Nanobody designs against glutaredoxin 3

The target was glutaredoxin 3 from Comamonadaceae, possibly a single domain of the protein.

Target sequence: MTLKITVYSKSACPQCESAKSLLKARSLPYEEIKIDDEAERLAFYAKCGPAVRQMPQVFINDQRVGGLTGLQAALQQLGL

Starting nanobody, numbered sequentially along the chain: QVQLQESGGGLVQAGGSLRLSCKASGITLSDYFNTWYRQAPGKERELVALIFPNGLPLTVDSVKGRFTISRDNVQNTVYLEMNNLKPEDTAVYYCNALSLDGLENYWGQGTQVTVSS

Folding the sequences together gives this model.
Amino acid sequence: MTLKITVYSKSACPQCESAKSLLKARSLPYEEIKIDDEAERLAFYAKCGPAVRQMPQVFINDQRVGGLTGLQAALQQLGL
Amino acid sequence: QVQLQESGGGLVQAGGSLRLSCKASGITLSDYFNTWYRQAPGKERELVALIFPNGLPLTVDSVKGRFTISRDNVQNTVYLEMNNLKPEDTAVYYCNALSLDGLENYWGQGTQVTVSS
């Protein structure tokens, strides 16, 4: 089972650092896409959904699983 | 009250097919990770397949191409279609639903699948 993990993040984001640290601790490779431009970030949130207002946003095999808590729930289900 | 009820297990010959169902009440399955696990005697419970809230499926390599997870949002039911069954697929199969925030975790009672050689 191969996982493609993408972390969308921004600067000065403690939960973004926590998500990346969790993935590193589990030896799970990921791609980071940092969006520091506010206009680009707001457009990204709109594409994710009407309730999405914060970073990070984590994707597993192109499925958005949400922020830090969503990543934790997904890893639990996957046994990782 | 939340309930997940598995059905569709049974005894089947190798090469055969079964479709497992997991009917949910008390929750809307499309708000949760929906997962099939299995546990053979003397072994740890293992992931078989997961379907995300948006309907995208994921299967483990050992069953890829043989098993398909799907969900019917109108019937509030998740399925596992199992084809080309092998004796090593013999296990109790469990349906699970976990909320995205990880705070709600629900299990079915399990359904036995036995594959004879």

All structures and outcomes here were computed rather than measured, with each effect judged by comparing predicted interfaces.

With Leu100 to His in CDR3, the first design was predicted to grip the target far worse than the starting nanobody, which remained the running best. Leu100 had only grazed the target's Val65, Thr69, Gly70 and Ala73, and the histidine design could not be placed on the target reliably. A rigid, polar ring may sit badly against these small, mostly nonpolar residues, although such light contacts hardly account for so large a loss.

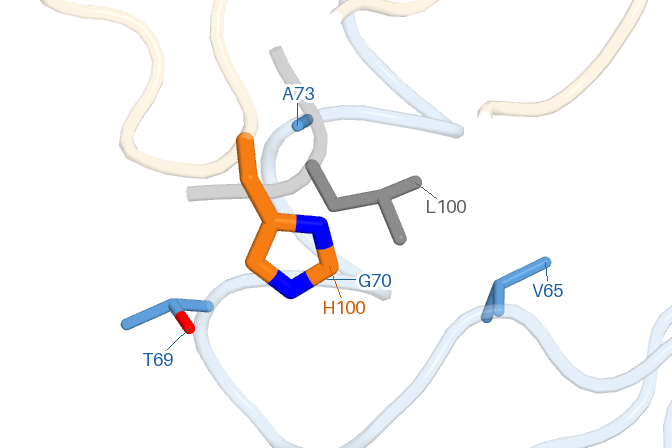
Leu100 to His near the target's Val65, Thr69, Gly70 and Ala73, with the old side chain gray, the new one orange and target residues blue. Dashes in these pictures mark polar contacts in a single prediction; the discussion ignores those that don't recur across predictions.

The Phe52 to Ser variant, in CDR2, was built from the running best and was predicted to be a much weaker binder. The phenyl ring had rested against the target's Gln63 and Val65, both on strands. With serine, no dependable binding arrangement emerged. Serine is too short and polar to cover the same surface, so the design probably lost a nonpolar contact that had helped seat the loop.

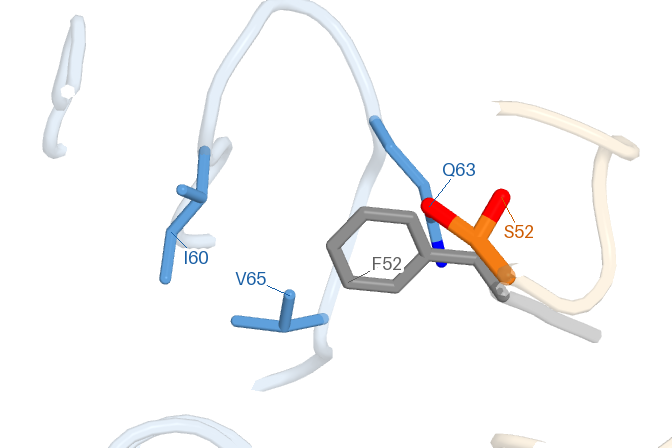
Phe52 to Ser beside the target's Ile60, Gln63 and Val65.

Editing Leu98 to Ile in CDR3 gave a design expected to bind far less strongly. Leu98 had lain along a target helix, touching Ala73, Gln76 and Gln77, and its replacement left the complex uncertain. The two side chains have the same size and similar hydrophobicity, but isoleucine branches next to the backbone. That pointed to shape as the likely requirement here.

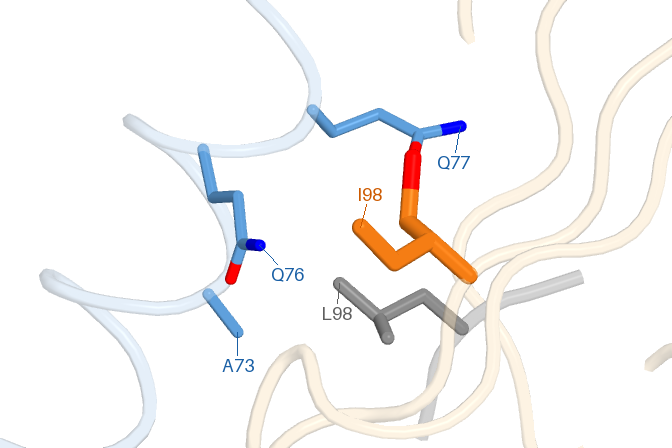
Leu98 to Ile beside the target's Ala73, Gln76 and Gln77.

With Thr35 to Ile in CDR1, the modelled grip on the target was far worse. The threonine had formed a hydrogen bond to the target's Gln77, whereas the isoleucine design found no convincing way to dock. Isoleucine keeps the branching of threonine but has an ethyl group in place of the hydroxyl. It probably both deprived the glutamine's amide of a partner and crowded it.

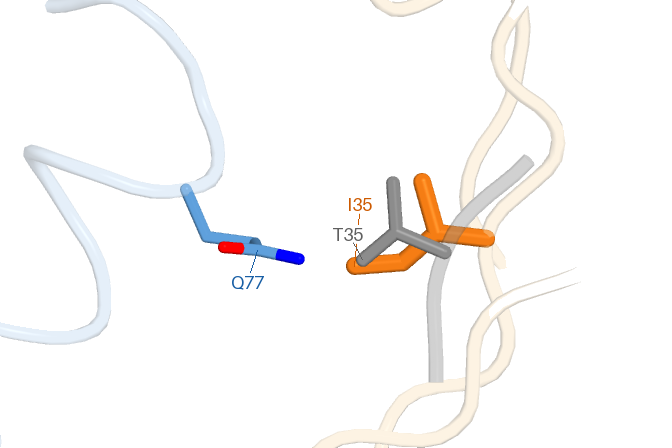
Thr35 to Ile next to the target's Gln77.

The Phe33 to Leu variant, also in CDR1, came out as a much weaker predicted binder than the running best. Phe33 had spanned the target's Val65 on a strand and Ala73, Ala74 and Gln77 on the helix. The leucine design had no trustworthy position on the target. Leucine is still hydrophobic, but it presumably lacked the reach and flat face needed to cover that shallow patch.

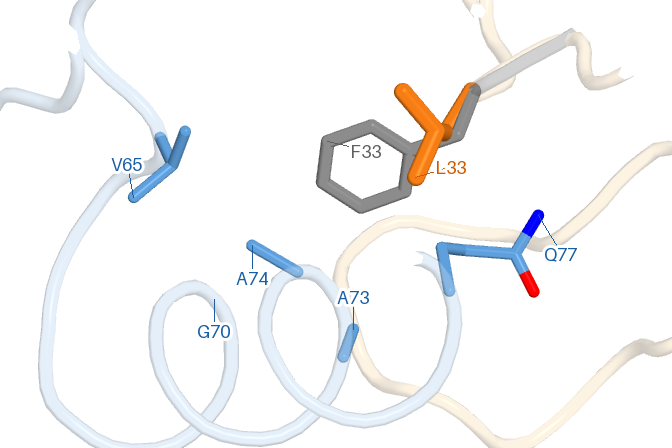
Phe33 to Leu, with the variant laid onto the earlier design's pose, among the target's Val65, Gly70, Ala73, Ala74 and Gln77.

When Phe33 was instead edited to Trp, the design was expected to bind less strongly. The loss was smaller than with leucine, though the complex was again too uncertain to show what replaced the contacts with the target's Val65, Ala73, Ala74 and Gln77. Tryptophan offers an aromatic face, but its fused rings may have been too wide. Together, the two edits suggested a site suited to a six-membered ring.

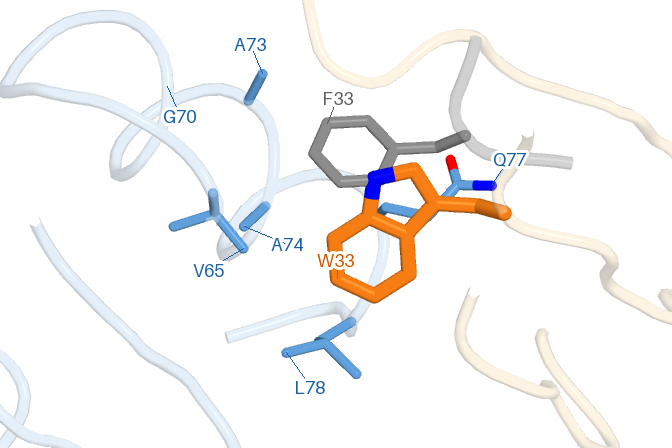
Phe33 to Trp among the target's Val65, Gly70, Ala73, Ala74, Gln77 and Leu78.

With Leu100 to Met in CDR3, the binder was predicted to grip the target better, and this design became the running best. Where leucine had merely brushed the target's Val65, Thr69, Gly70 and Ala73, methionine settled against Val65. Its longer, unbranched side chain could plausibly bend to meet the valine while remaining nonpolar, a combination that neither leucine nor histidine offered.

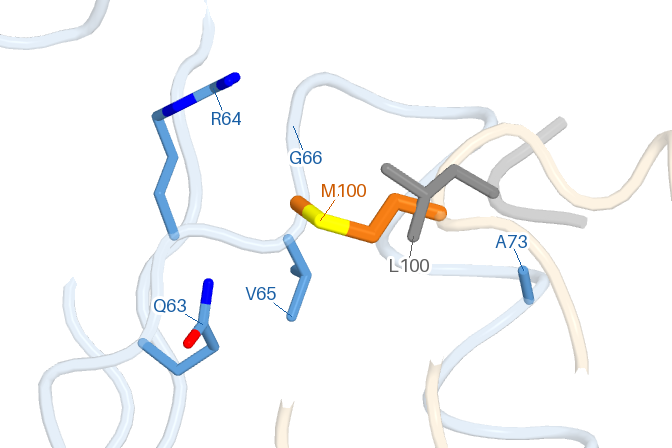
Leu100 to Met near the target's Gln63, Arg64, Val65, Gly66 and Ala73.

The Phe52 to Tyr variant was built from the running best, now carrying Met100, and was computed to be a far weaker binder. In that background, Phe52 had sat against the target's Ile60 and Gln63. With tyrosine, the model could not settle on a complex. The added hydroxyl may have lacked room or a hydrogen-bond partner near the isoleucine. Since serine had also done badly, simply retaining a ring was evidently not enough.

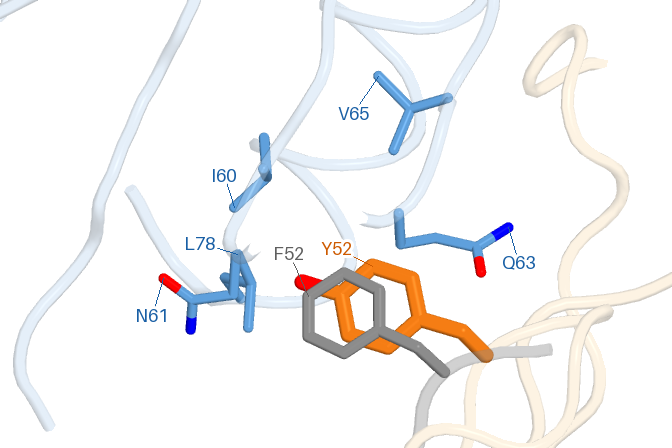
Phe52 to Tyr among the target's Ile60, Asn61, Gln63, Val65 and Leu78.

Editing Ser99 to Lys in CDR3 led to weaker predicted binding. The serine had made only a glancing contact with the target's Ala73, and the lysine made no consistent contact with the target at all. It therefore brought length and a positive charge with no visible return, although losing so faint a contact did not fully explain the decline.

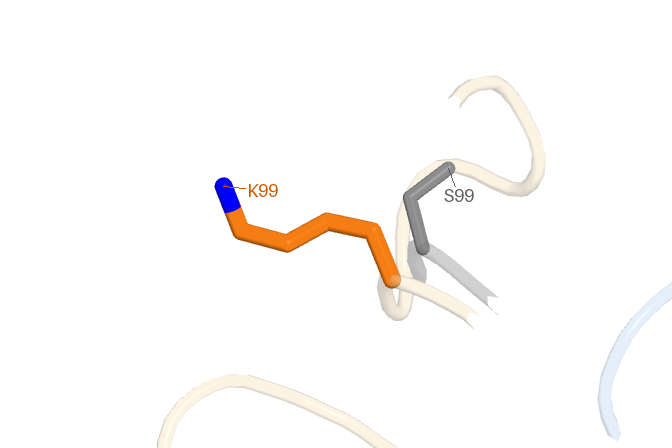
Ser99 to Lys, with no target residue close enough to be drawn.

With Gly102 to Arg, further along CDR3, the binder was expected to grip the target far worse. Gly102 had been just within reach of the target's Ala73, and the arginine design could not be docked with any certainty. Glycine needs almost no room and allows backbone angles that other residues disfavor. Arginine might have crowded the target helix or changed the turn of the loop, and the contacts could not distinguish these possibilities.

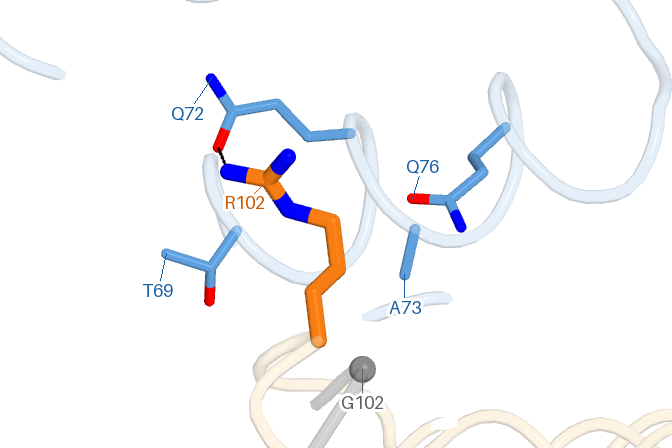
Gly102 to Arg near the target's Thr69, Gln72, Ala73 and Gln76.

The Asn96 to Tyr variant, at the base of CDR3, was a much weaker binder than the running best in the prediction. Asn96 had been hydrogen-bonded to the target's Gln77, alongside the binder's Thr35 and Tyr37. Tyrosine left the binding mode unresolved. Its hydroxyl can form hydrogen bonds, but it sits at the far end of a bulky ring and probably could not stand in for a compact amide.

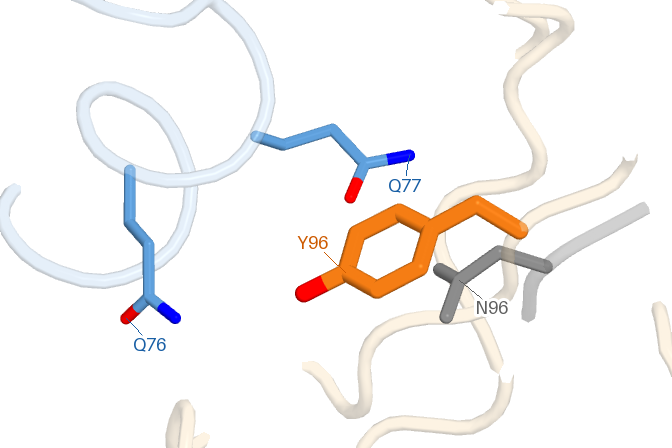
Asn96 to Tyr beside the target's Gln76 and Gln77.

The edit of Phe33 to Leu in CDR1 was then repeated with Met100 present, and the design was again expected to bind far less strongly. Here Phe33 had covered the target's Val65, Ala74 and Gln77, and leucine once more gave no reliable complex. Methionine's contact with Val65 did not appear to make the ring dispensable.

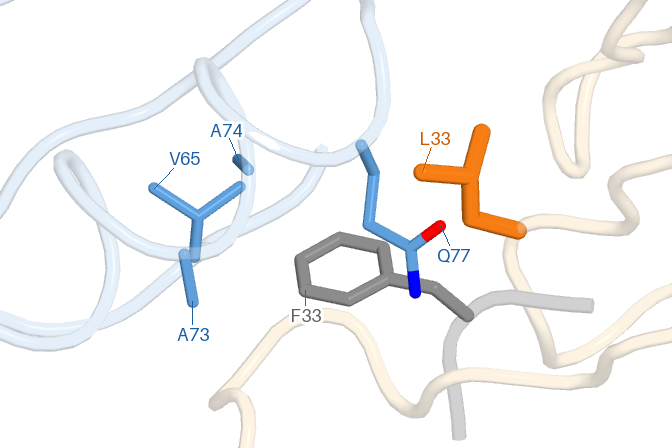
Phe33 to Leu beside the target's Val65, Ala73, Ala74 and Gln77.

With Asp101 to Thr in CDR3, the predicted grip was worse. The aspartate had skimmed the target's Thr69, and the threonine skimmed both Thr69 and Ala73 without engaging either firmly. These contacts did not explain the loss. Aspartate may have helped through its charge or by shaping the loop, but neither role was demonstrated.

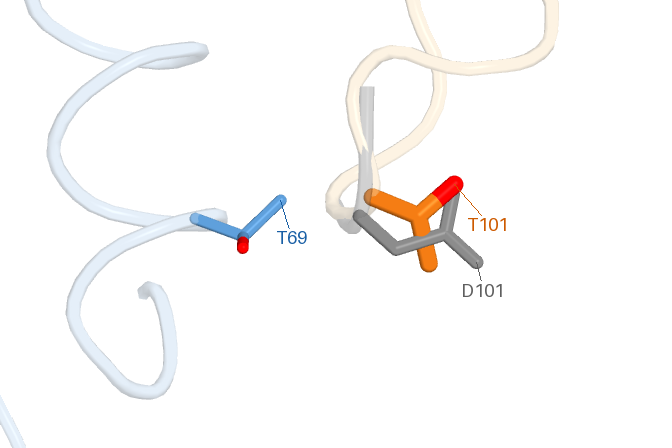
Asp101 to Thr next to the target's Thr69.

The Leu58 to Met variant, in CDR2, was made from the running best and was modelled as a far weaker binder. Leu58 had nestled against Met1 and Leu3 at the target's N-terminus, while the methionine design had no well-defined place on the target. The same exchange had helped at position 100, where leucine made little contact. Here leucine already fitted, and a more flexible chain may have held these nonpolar neighbors less securely.

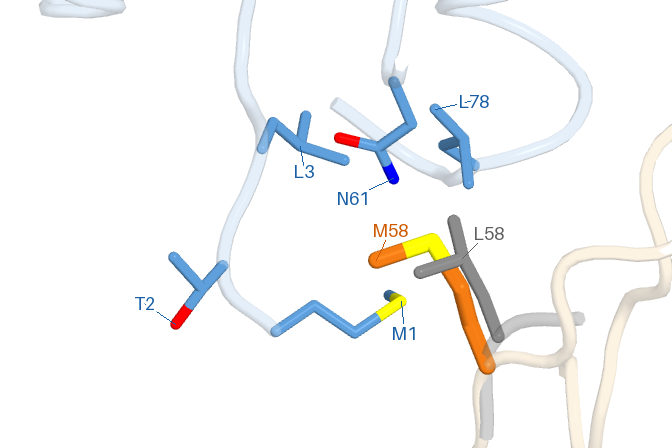
Leu58 to Met among the target's Met1, Thr2, Leu3, Asn61 and Leu78.

Editing Phe33 to Tyr in CDR1 produced a design expected to bind more strongly. It became the running best, carrying Tyr33 and Met100. The tyrosine kept phenylalanine's contacts with the target's Ala74 and Gln77 but no longer lay against Val65. Unlike leucine and tryptophan, it preserved the six-membered ring, which may be why it was accepted. No new hydrogen bond appeared, however, so the contacts left the gain itself unexplained.

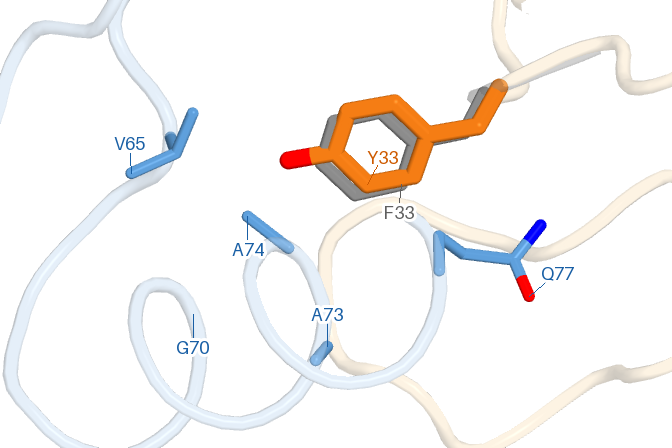
Phe33 to Tyr among the target's Val65, Gly70, Ala73, Ala74 and Gln77.

With Asn96 to Leu in CDR3, the binder was computed to grip the target far worse than the running best. The asparagine's hydrogen bond to the target's Gln77 was no longer possible, and no credible complex was obtained. Leucine is close to asparagine in size and shape, so bulk was an unlikely cause. Taken with the tyrosine result, this suggested that the position needed a side chain both short and polar.

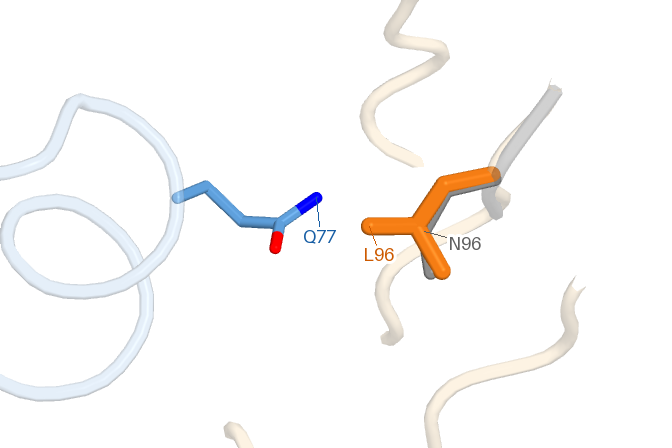
Asn96 to Leu, with the variant laid onto the earlier design's pose, next to the target's Gln77.

The Phe52 to Trp variant, in CDR2, was built from the running best and was predicted to be much the weaker binder. Tryptophan kept the contacts with the target's Ile60 and Gln63 and also reached Val65, but the binder's Leu50 lost its contact with the target's Leu78. The larger ring may have gained its extra reach by disturbing the neighboring fit. With serine, tyrosine and tryptophan all disfavored, the site seemed closely matched to phenylalanine.

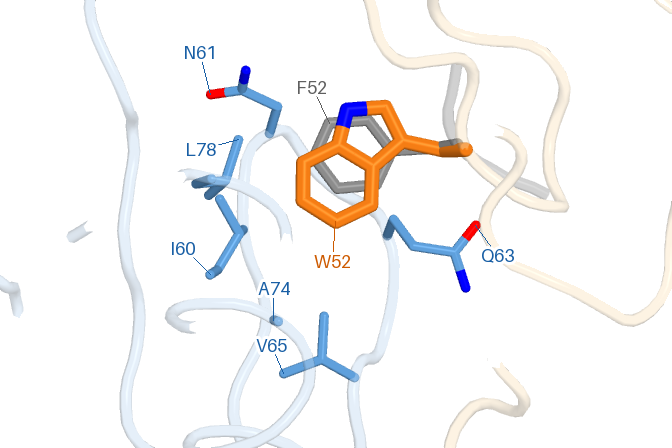
Phe52 to Trp among the target's Ile60, Asn61, Gln63, Val65, Ala74 and Leu78.

When Asn54 in CDR2 was edited to Ser, the design was expected to bind more strongly, and it became the running best, keeping Tyr33 and Met100. Asn54 had leaned on the target's Gln63 and hydrogen-bonded to it through the binder's backbone. Serine formed a hydrogen bond to Gln63 with its side chain. Nearby, the binder's Leu56 moved from the target's Asn61 to Gln63, while the binder's Pro53 and Leu58 lost their contacts with the target's Gln63 and Met1, respectively. The smaller side chain may have let the loop settle more favorably around Gln63, even though some contacts were given up.

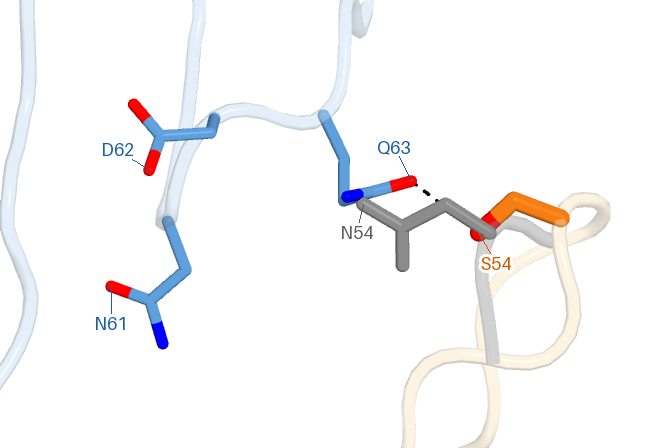
Asn54 to Ser beside the target's Asn61, Asp62 and Gln63.

With Met100 to Arg in CDR3, the binder was predicted to grip the target worse, so methionine was retained. The arginine gave up the contact with the target's Val65 and formed a hydrogen bond to the backbone of the target's Arg64, which also brought their positive charges close together. Repulsion and the lost nonpolar contact probably outweighed the new bond. Like the histidine result, this suggested a preference for a nonpolar side chain here.

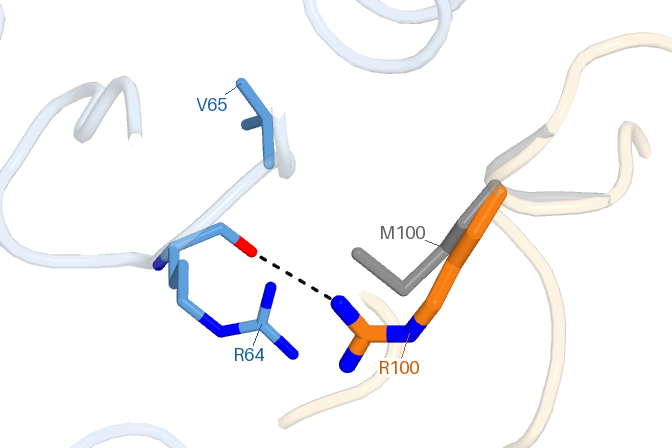
Met100 to Arg beside the target's Arg64 and Val65.

The best design overall combined Leu100 to Met, Phe33 to Tyr and Asn54 to Ser. It was predicted to bind far better than the starting nanobody, and its interface was modelled with confidence.

Final sequence: QVQLQESGGGLVQAGGSLRLSCKASGITLSDYYNTWYRQAPGKERELVALIFPSGLPLTVDSVKGRFTISRDNVQNTVYLEMNNLKPEDTAVYYCNALSMDGLENYWGQGTQVTVSS

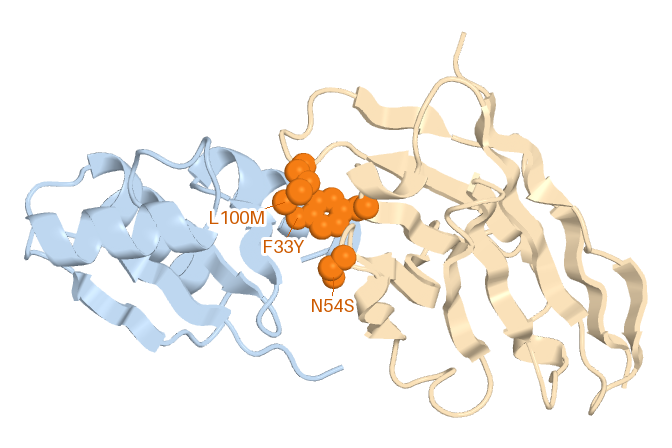
The whole final complex, with the target pale blue, the binder pale orange and the side chains that differ from the start shown as orange spheres.

Overall, the predictions favored a binder that surrounded the target's Gln77 with well-placed polar groups. The binder's Thr35, Tyr37 and Asn96 all hydrogen-bonded to it, and the edits at 35 and 96 argued for keeping those side chains short and polar. Around them, the target helix was best served by a six-membered aromatic ring at binder position 33, preferably tyrosine, against Ala74 and Gln77, and by leucine at 98 against Ala73 and Gln77.

On the target's strands, the predictions favored phenylalanine at binder position 52 against Ile60 and Gln63, a small serine at 54 hydrogen-bonding to Gln63, and a flexible, nonpolar methionine at 100 against Val65. In the framework and CDR2, Leu47 covered the target's Met1 and Leu78, Leu50 met Gln77 and Leu78, Leu56 touched Gln63, and Asp61 hydrogen-bonded to the backbone of Met1. Those residues, like Tyr37, were never edited, so their importance rested on modelled contacts alone.

The predictions disfavored nonpolar or bulky replacements for the partners of Gln77, tryptophan at binder positions 33 and 52, and a positive charge beside the target's Arg64. Seemingly mild edits such as Leu98 to Ile, Leu58 to Met and Phe52 to Tyr were also costly in the models. So were the edits tried at the binder's Ser99, Asp101 and Gly102, which suggested that a residue making little contact should not be assumed free to change.